# A nanobody against the helical face of a ketopantoate reductase domain protein

Charged and greasy side chains lie close together at this site, so a binder has to cover nonpolar surface without stranding the neighboring charges away from water. The site, made of helices and a loop, belongs to a ketopantoate reductase C-terminal domain-containing protein from Actinomycetota.

Target sequence: MDSAGFGGIDSMREEQLRLMNEEINEVIRRRGDRGAAELVPGVEAVMRRYGVPEPATEGLIQWIDKAIASAETTGAG

Starting nanobody (VHH, 115 residues): QVQLQESGGGLVQAGGSLRLSCAVSGIDSDQAEIYWYRQAPGKQRELVAIIIFGNIAIYADSAKGRFTISRDNTKNTVYLQMDNLKPEDTAVYYCNAYYDRVDYWGQGTQVTVSS

Predicted starting complex, target first:
Amino acid sequence: MDSAGFGGIDSMREEQLRLMNEEINEVIRRRGDRGAAELVPGVEAVMRRYGVPEPATEGLIQWIDKAIASAETTGAG
Amino acid sequence: QVQLQESGGGLVQAGGSLRLSCAVSGIDSDQAEIYWYRQAPGKQRELVAIIIFGNIAIYADSAKGRFTISRDNTKNTVYLQMDNLKPEDTAVYYCNAYYDRVDYWGQGTQVTVSS
């Protein structure tokens, strides 16, 4: 669905992308024993819900691996 | 601590090009959502382009077809290539990183497009 009106969309879209980021980080945080490849469907589902194009799977796996490593060093994992 | 530094602004004639840089320190730039905004005198700040993980770029309508956002991970720097510049592109350009629920802002770089 096309986004509504240009004027409202900049601030609303920004907030939506920040919320998307928070939801993706929650998927990573609650991963349990799952590795990056197992998390791809969950991350893609979040991106789809927010209307964001999905990256190639290989690149997404690499990114999730990096995010998992970052979360483990901060204790968020 | 996360810090952003914009550079590459200046004076350019209409139809010209500039490349803005947003040097990121304190985090890997691909772990944040990186935004370019601009603000002209007397106007509200407006979104120009976004790059998120996976090098996914999202553009405001005013930027599509003329501006390109990209990232160089070896330099931890995000770029905004601006082509076919118009006087209405005159503004202070800001980069912003959204990371771990916090927004980080650079100080901005002035772009002035003369006719």
């Amino acid at each position: 669905m096309d986004s509504a009106g240009f004027g409202g969309i900049d601030s609303m879209r920004e907030e939506q992308l920040r919320l998307m980021n928070e939801e993706i980080n929650e998927v990573i945080r609650r991963r349990g024993d799952r590795g990056a490849a197992e998390l791809v469907p969950g991350v893609e589902a979040v991106m789809r819900r927010y209307g964001v194009p999905e990256p190639a799977t290989e690149g997404l796996i690499q990114w999730i691996d990096k995010a998992i490593a970052s979360a483990e060093t901060t204790g968020a994992g | 601590q996360v810090q952003l530094q914009e550079s590459g602004g200046g004076l350019v004639q209409a139809g010209g090009s500039l490349r803005l840089s947003c040097a990121v320190s304190g985090i890997d730039s691909d772990q944040a959502e990186i935004y370019w905004y601009r603000q002209a005198p007397g106007k509200q700040r407006e979104l120009v382009a976004i790059i998120i993980f996976g090098n996914i770029a999202i553009y405001a309508d005013s930027a599509k077809g003329r501006f390109t956002i990209s990232r160089d991970n070896t330099k931890n720097t995000v770029y905004l290539q601006m082509d076919n510049l118009k006087p209405e592109d005159t503004a202070v350009y800001y980069c912003n990183a959204y990371y771990d629920r916090v927004d980080y802002w650079g100080q901005g770089t002035q772009v002035t497009v003369s006719s």

All structures and binding effects described here were predicted by computation, and none was measured. Residues are numbered sequentially along each chain, with no antibody scheme. A script chose the swaps and applied them to the current lead, initially the starting nanobody.

## The central helix and the Trp63 patch of the target

The first variant put serine in place of Glu33, phenylalanine in place of Ile52 and valine in place of Tyr98. Glu33 had rested on target Leu17 and Asn21, Ile52 had grazed Met20, Met47 and Val52, and Tyr98 had covered Arg18 and Asn21 while hydrogen-bonding to Glu22. Predicted engagement of the target waned. No reliable binding geometry emerged, and no single swap could be blamed.

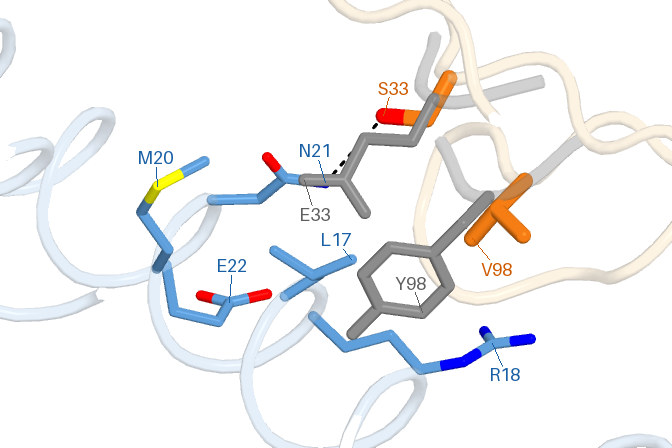
Valine at 98 and serine at 33 near target Leu17, Arg18, Asn21 and Glu22, with old side chains gray, new ones orange and target residues blue. Dashes in these pictures mark polar contacts in a single prediction; the text goes by what most predictions agree on, which may be fewer bonds.

Next came alanine in place of Phe53, whose ring had lain against target Ile24, Met47, Leu60 and Trp63. This variant was predicted to perform worse than the current lead. Its placement was uncertain, but a methyl group probably could not cover the hydrophobic patch as the ring had.

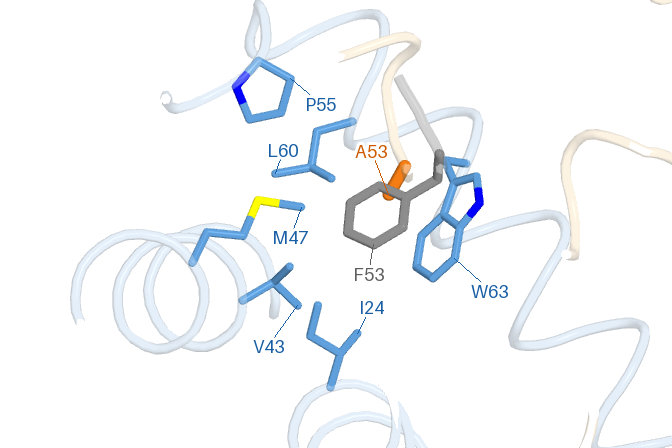
Alanine in place of Phe53, near target Ile24, Met47, Leu60 and Trp63.

Methionine in place of Phe53, on that same patch, came with arginine in place of Ile56 and phenylalanine in place of Tyr98. Ile56 had contacted target Pro53, Glu54 and Pro55, and Tyr98 had met Arg18, Asn21 and Glu22. These swaps were expected to weaken the complex greatly. No dependable structure explained this, although phenylalanine lacks the hydroxyl that presumably bonded to Glu22.

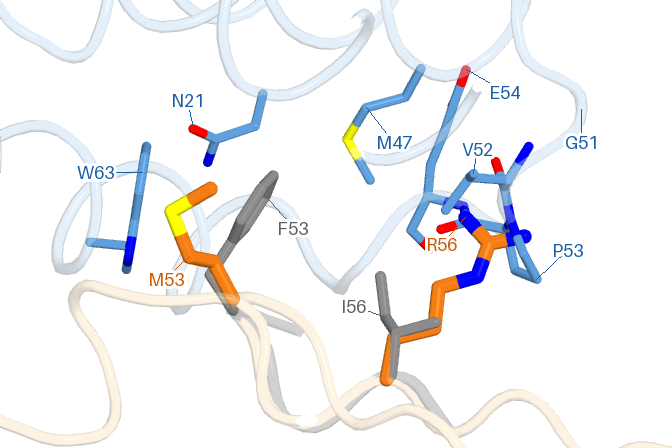
Arginine at 56 and methionine at 53, laid onto the earlier pose near target Met47, Pro53, Glu54 and Trp63.

Aspartate in place of Tyr35 changed a side chain that had leaned on target Glu14 and Arg18. Modelled engagement waned, and the binder could not be placed with confidence. Loss of the ring, repulsion from Glu14 or both may have outweighed any attraction to Arg18.

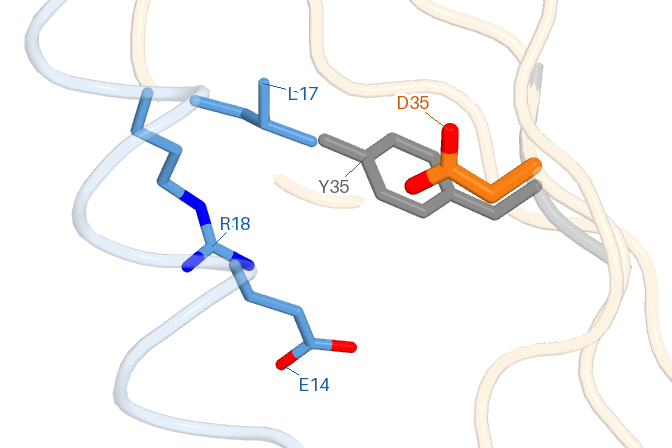
Aspartate in place of Tyr35, near target Glu14, Leu17 and Arg18.

Leucine went in place of Gln31, which had sat against target Trp63 and Lys66. The variant was predicted to perform far better than the current lead, and replaced it. Leu31 kept those partners and added Ala67. A nonpolar side chain likely suited a surface formed by an indole ring, a methyl group and the hydrocarbon stem of lysine.

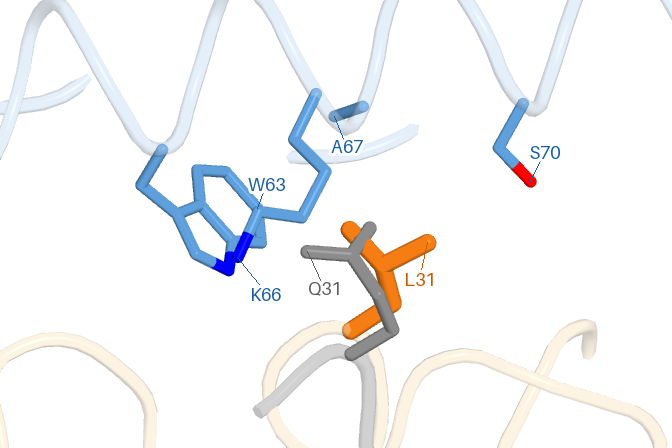
Leucine in place of Gln31, near target Trp63, Lys66 and Ala67.

## The CDR1 and CDR2 surfaces

One variant combined glutamate in place of Asp30, serine in place of Glu33 and glutamate in place of Gly54. Asp30 had held target Trp63 through a backbone hydrogen bond and Lys66 through a salt bridge, packing against both. Glu33 had touched target Leu17 and Asn21, and Gly54 had brushed Pro55. The combination was expected to weaken the complex. Glu30 kept the polar links without the packing, while the other new residues hardly reached the target. Thinner packing was a plausible cause, although binder Ile56 gained contact with Pro55.

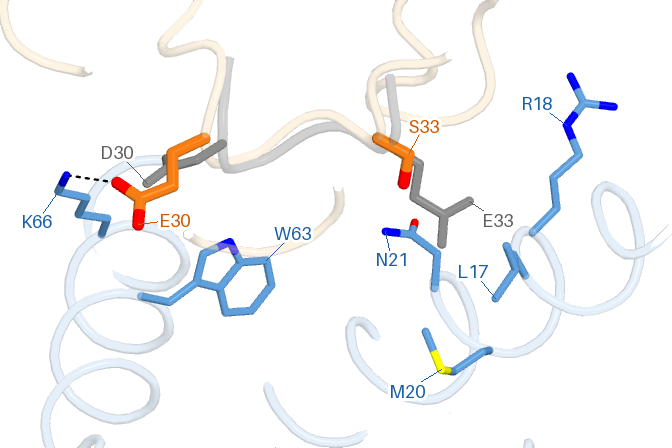
Glutamate at 30 and serine at 33, near target Leu17, Asn21, Trp63 and Lys66.

With leucine in place of Ile58, a neighbor of target Leu17, predicted engagement persisted about unchanged, and the swap was not kept. Leu58 also reached target Phe6 and Ile9, while binder Asp30 lost its packing against Trp63. The gain and loss may have offset each other.

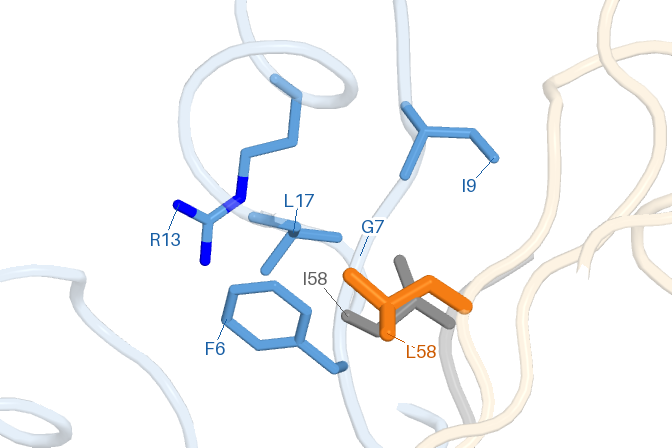
Leucine in place of Ile58, near target Phe6, Ile9 and Leu17.

The next variant carried tryptophan in place of Asp28, leucine in place of Ile56 and aspartate in place of Tyr98. Asp28 had paired with target Lys66, Ile56 had lain on Val52 and Pro53, and Tyr98 had met Arg18, Asn21 and Glu22. Its computed performance was far worse than the current lead's. No trustworthy pose was available, so repulsion between the new Asp98 and target Glu22 remained only a possibility.

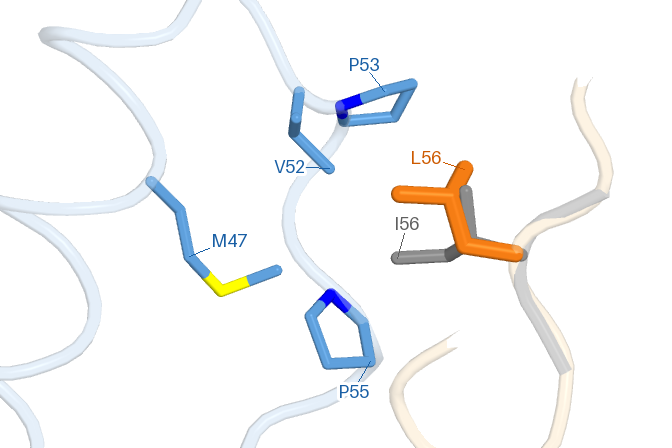
Leucine in place of Ile56, laid onto the earlier pose near target Val52, Pro53 and Pro55.

Valine in place of Glu33 came with histidine in place of Tyr35 and asparagine in place of Gly54. Glu33 had touched target Leu17 and Asn21, Tyr35 had touched Glu14 and Arg18, and Gly54 had skimmed Pro55. The set was expected to strengthen the complex, and this variant became the current lead. Val33 kept the same partners, His35 stayed on Glu14 and hydrogen-bonded to Arg18, and Asn54 settled against Pro55. The backbone of binder Leu31 gained a hydrogen bond to Asn21, though losses included the salt bridge from Asp28. Removing a charge beside Leu17 may have helped, but no swap was tested alone.

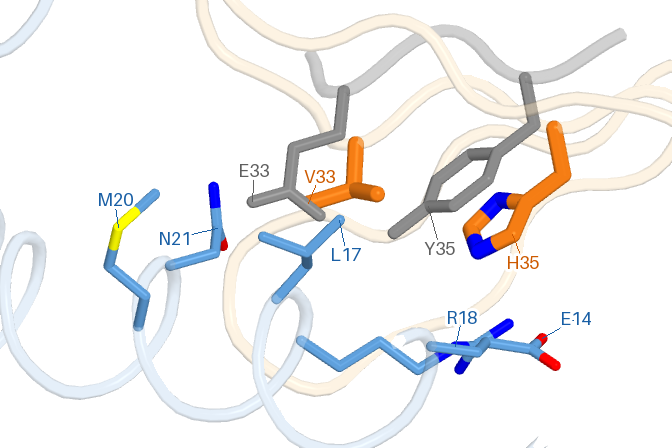
Valine at 33 and histidine at 35, near target Glu14, Leu17, Arg18 and Asn21.

## CDR1 and CDR3 across the helices

Leucine in place of Asp30 was joined by phenylalanine in place of both Leu31 and Tyr99. Asp30 had bonded to target Trp63 and Lys66, Leu31 had covered those residues and Ala67, and Tyr99 had hydrogen-bonded to Ser70. Predicted engagement waned sharply. Leu30 lay against Trp63 and Lys66 without the polar links, Phe31 packed against Ala67 and Ser70, and Phe99 found no lasting partner. A new backbone bond from Phe31 to target Asn25 apparently could not repay the losses.

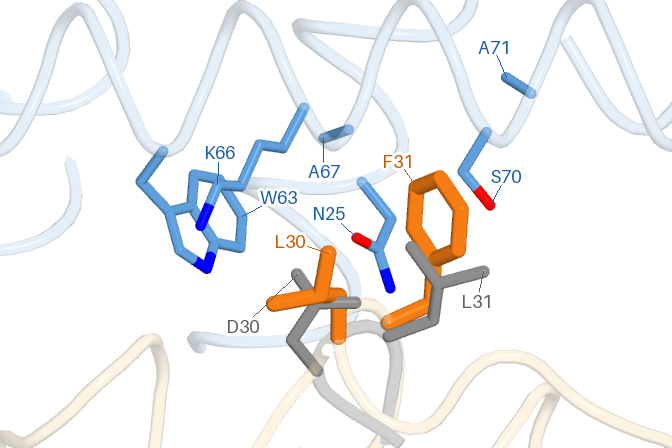
Phenylalanine at 31 and leucine at 30 near target Trp63, Lys66, Ala67 and Ser70, with the old binder laid onto the new pose.

Another variant had glutamine in place of Val33, tyrosine in place of His35 and leucine in place of Ile58. Val33 had contacted target Leu17 and Asn21, His35 had met Glu14 and Arg18, and Ile58 had rested on Arg13. It was predicted to perform far worse than the current lead. The binder shifted, and although Gln33 bonded to the Leu17 backbone, binder positions 35 and 37 lost their hydrogen bonds to Arg18. The larger side chains at 33 and 35 may have crowded this helix.

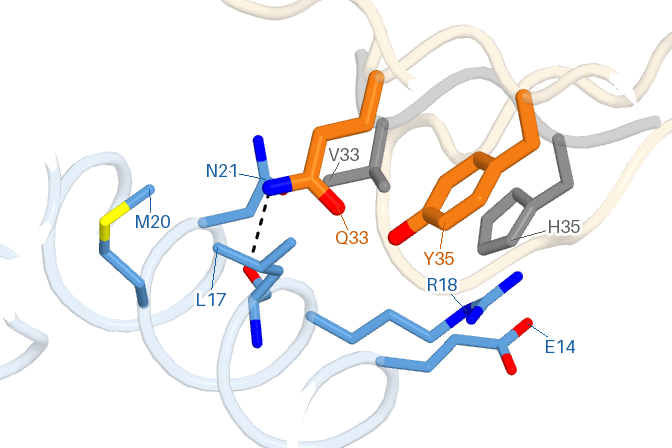
Glutamine at 33 and tyrosine at 35, near target Glu14, Leu17, Arg18 and Asn21.

Glutamine in place of both Leu31 and Val33 came with arginine in place of Asp100. Leu31 had covered target Trp63, Lys66 and Ala67, Val33 had touched Leu17 and Asn21, and Asp100 had made a backbone bond to Asn21 and a salt bridge with Arg29. These swaps were expected to weaken the complex. Gln31 hydrogen-bonded to the target backbone and Arg100 to Thr74, but the Arg29 pairing and the bond from His35 to Arg18 disappeared. The new bonds may not have covered the cost of removing polar groups from water.

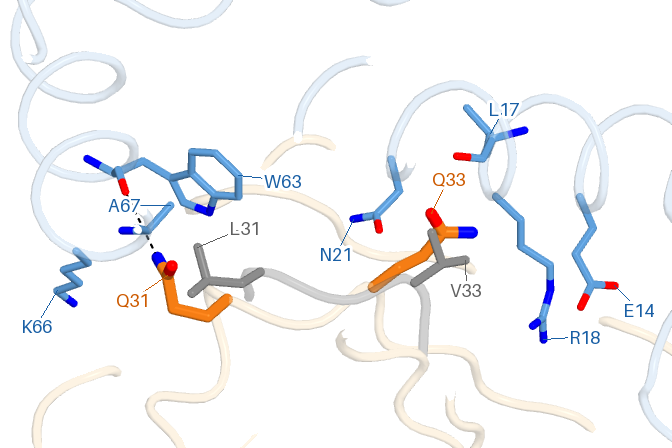
Glutamine at 31 and 33, near target Leu17, Asn21, Trp63 and Ala67.

Within CDR3, aspartate went in place of Asn96, tryptophan in place of Tyr98 and aspartate in place of Tyr99. Asn96 had grazed target Arg18, Tyr98 had lain on Arg18 and bonded to Glu22, and Tyr99 had bonded to Ser70. Computed engagement waned. Asp96 formed a salt bridge with Arg18, but Trp98 kept only Arg18 and Asp99 had no stable contact. The tyrosines' hydrogen bonds were perhaps worth more than the added ion pair.

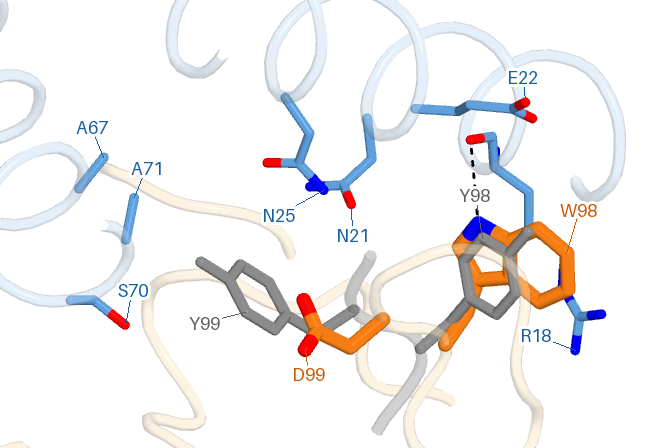
Tryptophan at 98 and aspartate at 99, near target Arg18, Glu22 and Ser70.

## The target's Pro53 loop and the edges of the site

Leucine in place of Ile27 accompanied glutamine in place of Asp28 and tyrosine in place of Ile56. Ile27 had brushed target Ser70, Asp28 had touched Lys66, and Ile56 had rested on Pro53. This variant was predicted to perform better than the current lead and succeeded it. Leu27 and Gln28 kept the earlier contacts, while Tyr56 spread across target Arg13, Leu17, Val52 and Pro53 and hydrogen-bonded to Arg13. Binder Phe53 regained Leu60, and Asn54 bonded to the Pro53 backbone. A ring bridging helix and loop was a plausible explanation, though the swaps were not separated.

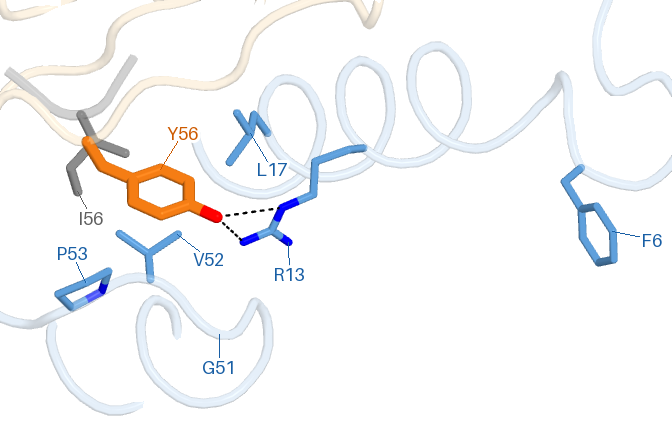
Tyrosine in place of Ile56, near target Arg13, Leu17, Val52 and Pro53.

Leucine in place of Asp30 was then combined with phenylalanine in place of Ile50 and threonine in place of Tyr99. Asp30 had held target Trp63 and Lys66, Ile50 had touched Glu14, and Tyr99 had bonded to Ser70. The swaps were expected to weaken the complex greatly. Leu30 reached target Ala67 and Phe50 reached Leu17, but the polar links at 30 and 99 vanished, and binder Leu31 left Trp63 and Lys66 for Ser70. Asp30 may have helped to keep CDR1 in register.

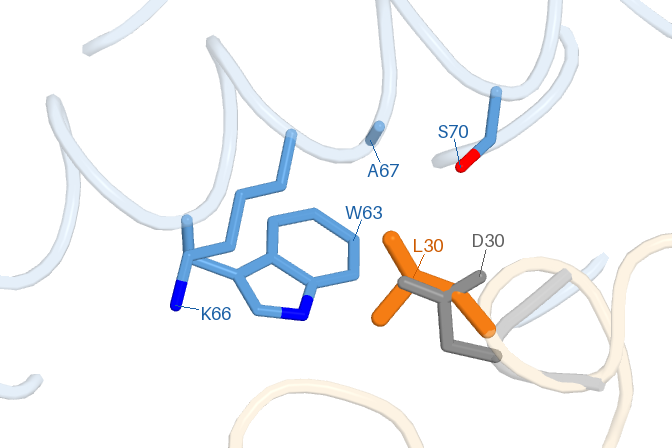
Leucine in place of Asp30 near target Trp63, Lys66 and Ala67, with the old binder laid onto the new pose.

Tyrosine in place of Asp30 came with isoleucine in place of Tyr59 and proline in place of Tyr99. Asp30 and Tyr99 had the partners just described, and Tyr59 had scarcely reached target Asp10. Predicted engagement fell steeply. In a shifted pose, Tyr30 lay on target Lys66 and Ala67, Ile59 grazed Ile9, and the Pro99 backbone bonded to Asn25. Binder Leu31 lost Trp63 and Asn21, again suggesting that CDR1 had been unseated.

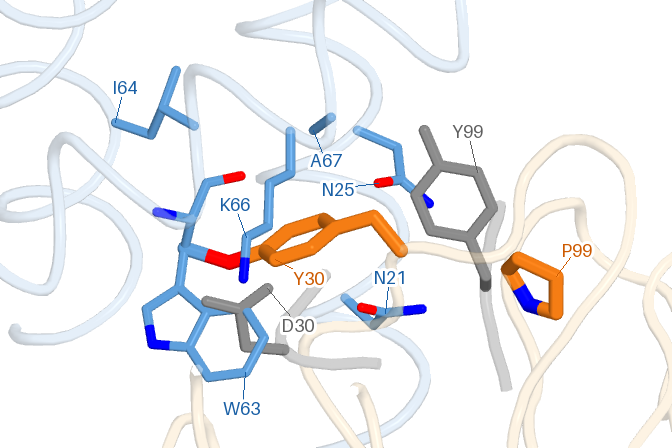
Tyrosine at 30 and proline at 99 near target Asn25, Trp63, Lys66 and Ala67, with the old binder laid onto the new pose.

A further variant had aspartate in place of Ile58, histidine in place of Asp100 and tyrosine in place of Asp103. Ile58 had covered target Arg13 and Leu17, Asp100 had skimmed Asn21 and Asn25, and Asp103 had formed a salt bridge with Arg18. Its modelled performance was worse than the current lead's. His100 met Asn25 and Tyr103 hydrogen-bonded to Arg18, but Asp58 hardly reached Arg13. Lost cover over Leu17 and the missing ion pair could both have contributed.

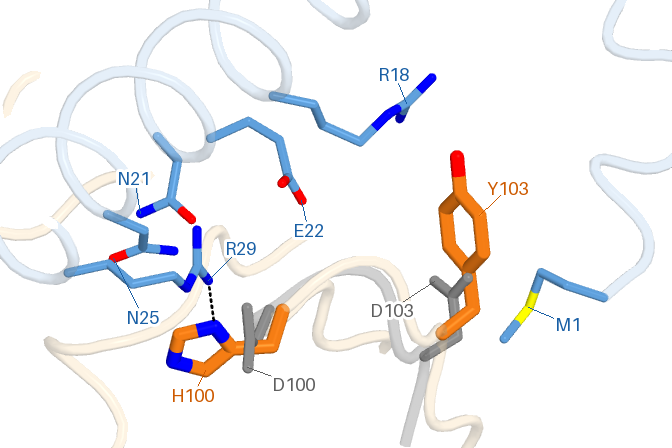
Histidine at 100 and tyrosine at 103, near target Arg18, Asn21 and Asn25.

Proline went in place of Tyr56, which had spanned target Arg13, Leu17, Val52 and Pro53. The swap was expected to weaken the complex greatly. Pro56 made no persistent contact, the binder moved, and its Phe53 lost target Leu60 while its Asn54 lost Pro53 and Pro55. Besides removing the aromatic ring, proline may have distorted the CDR2 backbone.

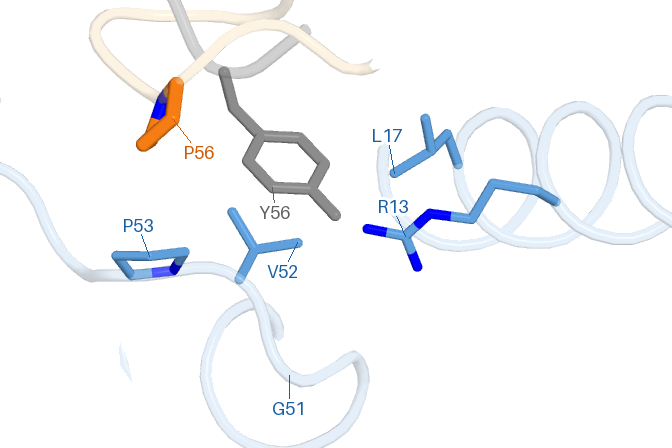
Proline in place of Tyr56, near target Arg13, Leu17, Val52 and Pro53.

## The interface as a whole

The best design carried Leu27, Gln28, Leu31, Val33, His35, Asn54 and Tyr56. It was predicted to engage the target far better than the starting nanobody, through a confidently modelled interface.

Final sequence: QVQLQESGGGLVQAGGSLRLSCAVSGLQSDLAVIHWYRQAPGKQRELVAIIIFNNYAIYADSAKGRFTISRDNTKNTVYLQMDNLKPEDTAVYYCNAYYDRVDYWGQGTQVTVSS

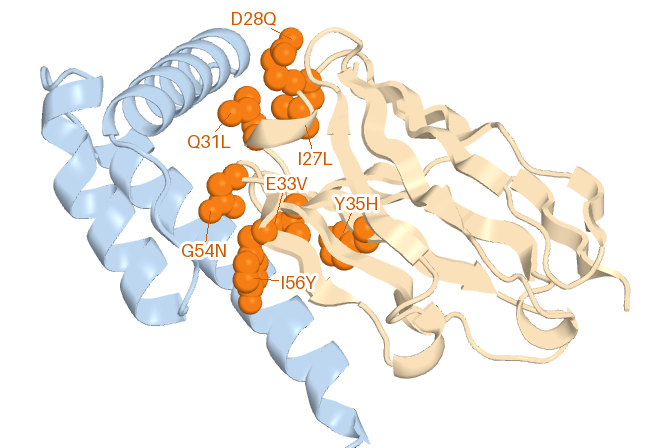
The whole final complex, with the target pale blue, the binder pale orange and side chains that differ from the start as orange spheres.

The predictions favored nonpolar cover around target Trp63, from leucine at binder position 31 and phenylalanine at 53, along with tyrosine at 56 between helix and loop. Single swaps supported these choices, although the one at 56 was to proline. Isoleucine and leucine served about equally at 58. On the weaker evidence of combined swaps, the central helix suited compact valine at 33 and hydrogen-bonding histidine at 35.

Around that core, the predictions favored matched polar partners: binder Asp30 for target Lys66, Asp103 for Arg18, Tyr98 for Glu22 and Tyr99 for Ser70. None was tested alone, and every variant that removed the charge at 30 also changed 99. Binder Tyr37 and Arg101 made further polar contacts but were never varied. The predictions argued against alanine at 53, aspartate at 35 and proline at 56 and, more tentatively, against glutamine at 33 or trading the salt bridges at 30 and 103 for extra bulk.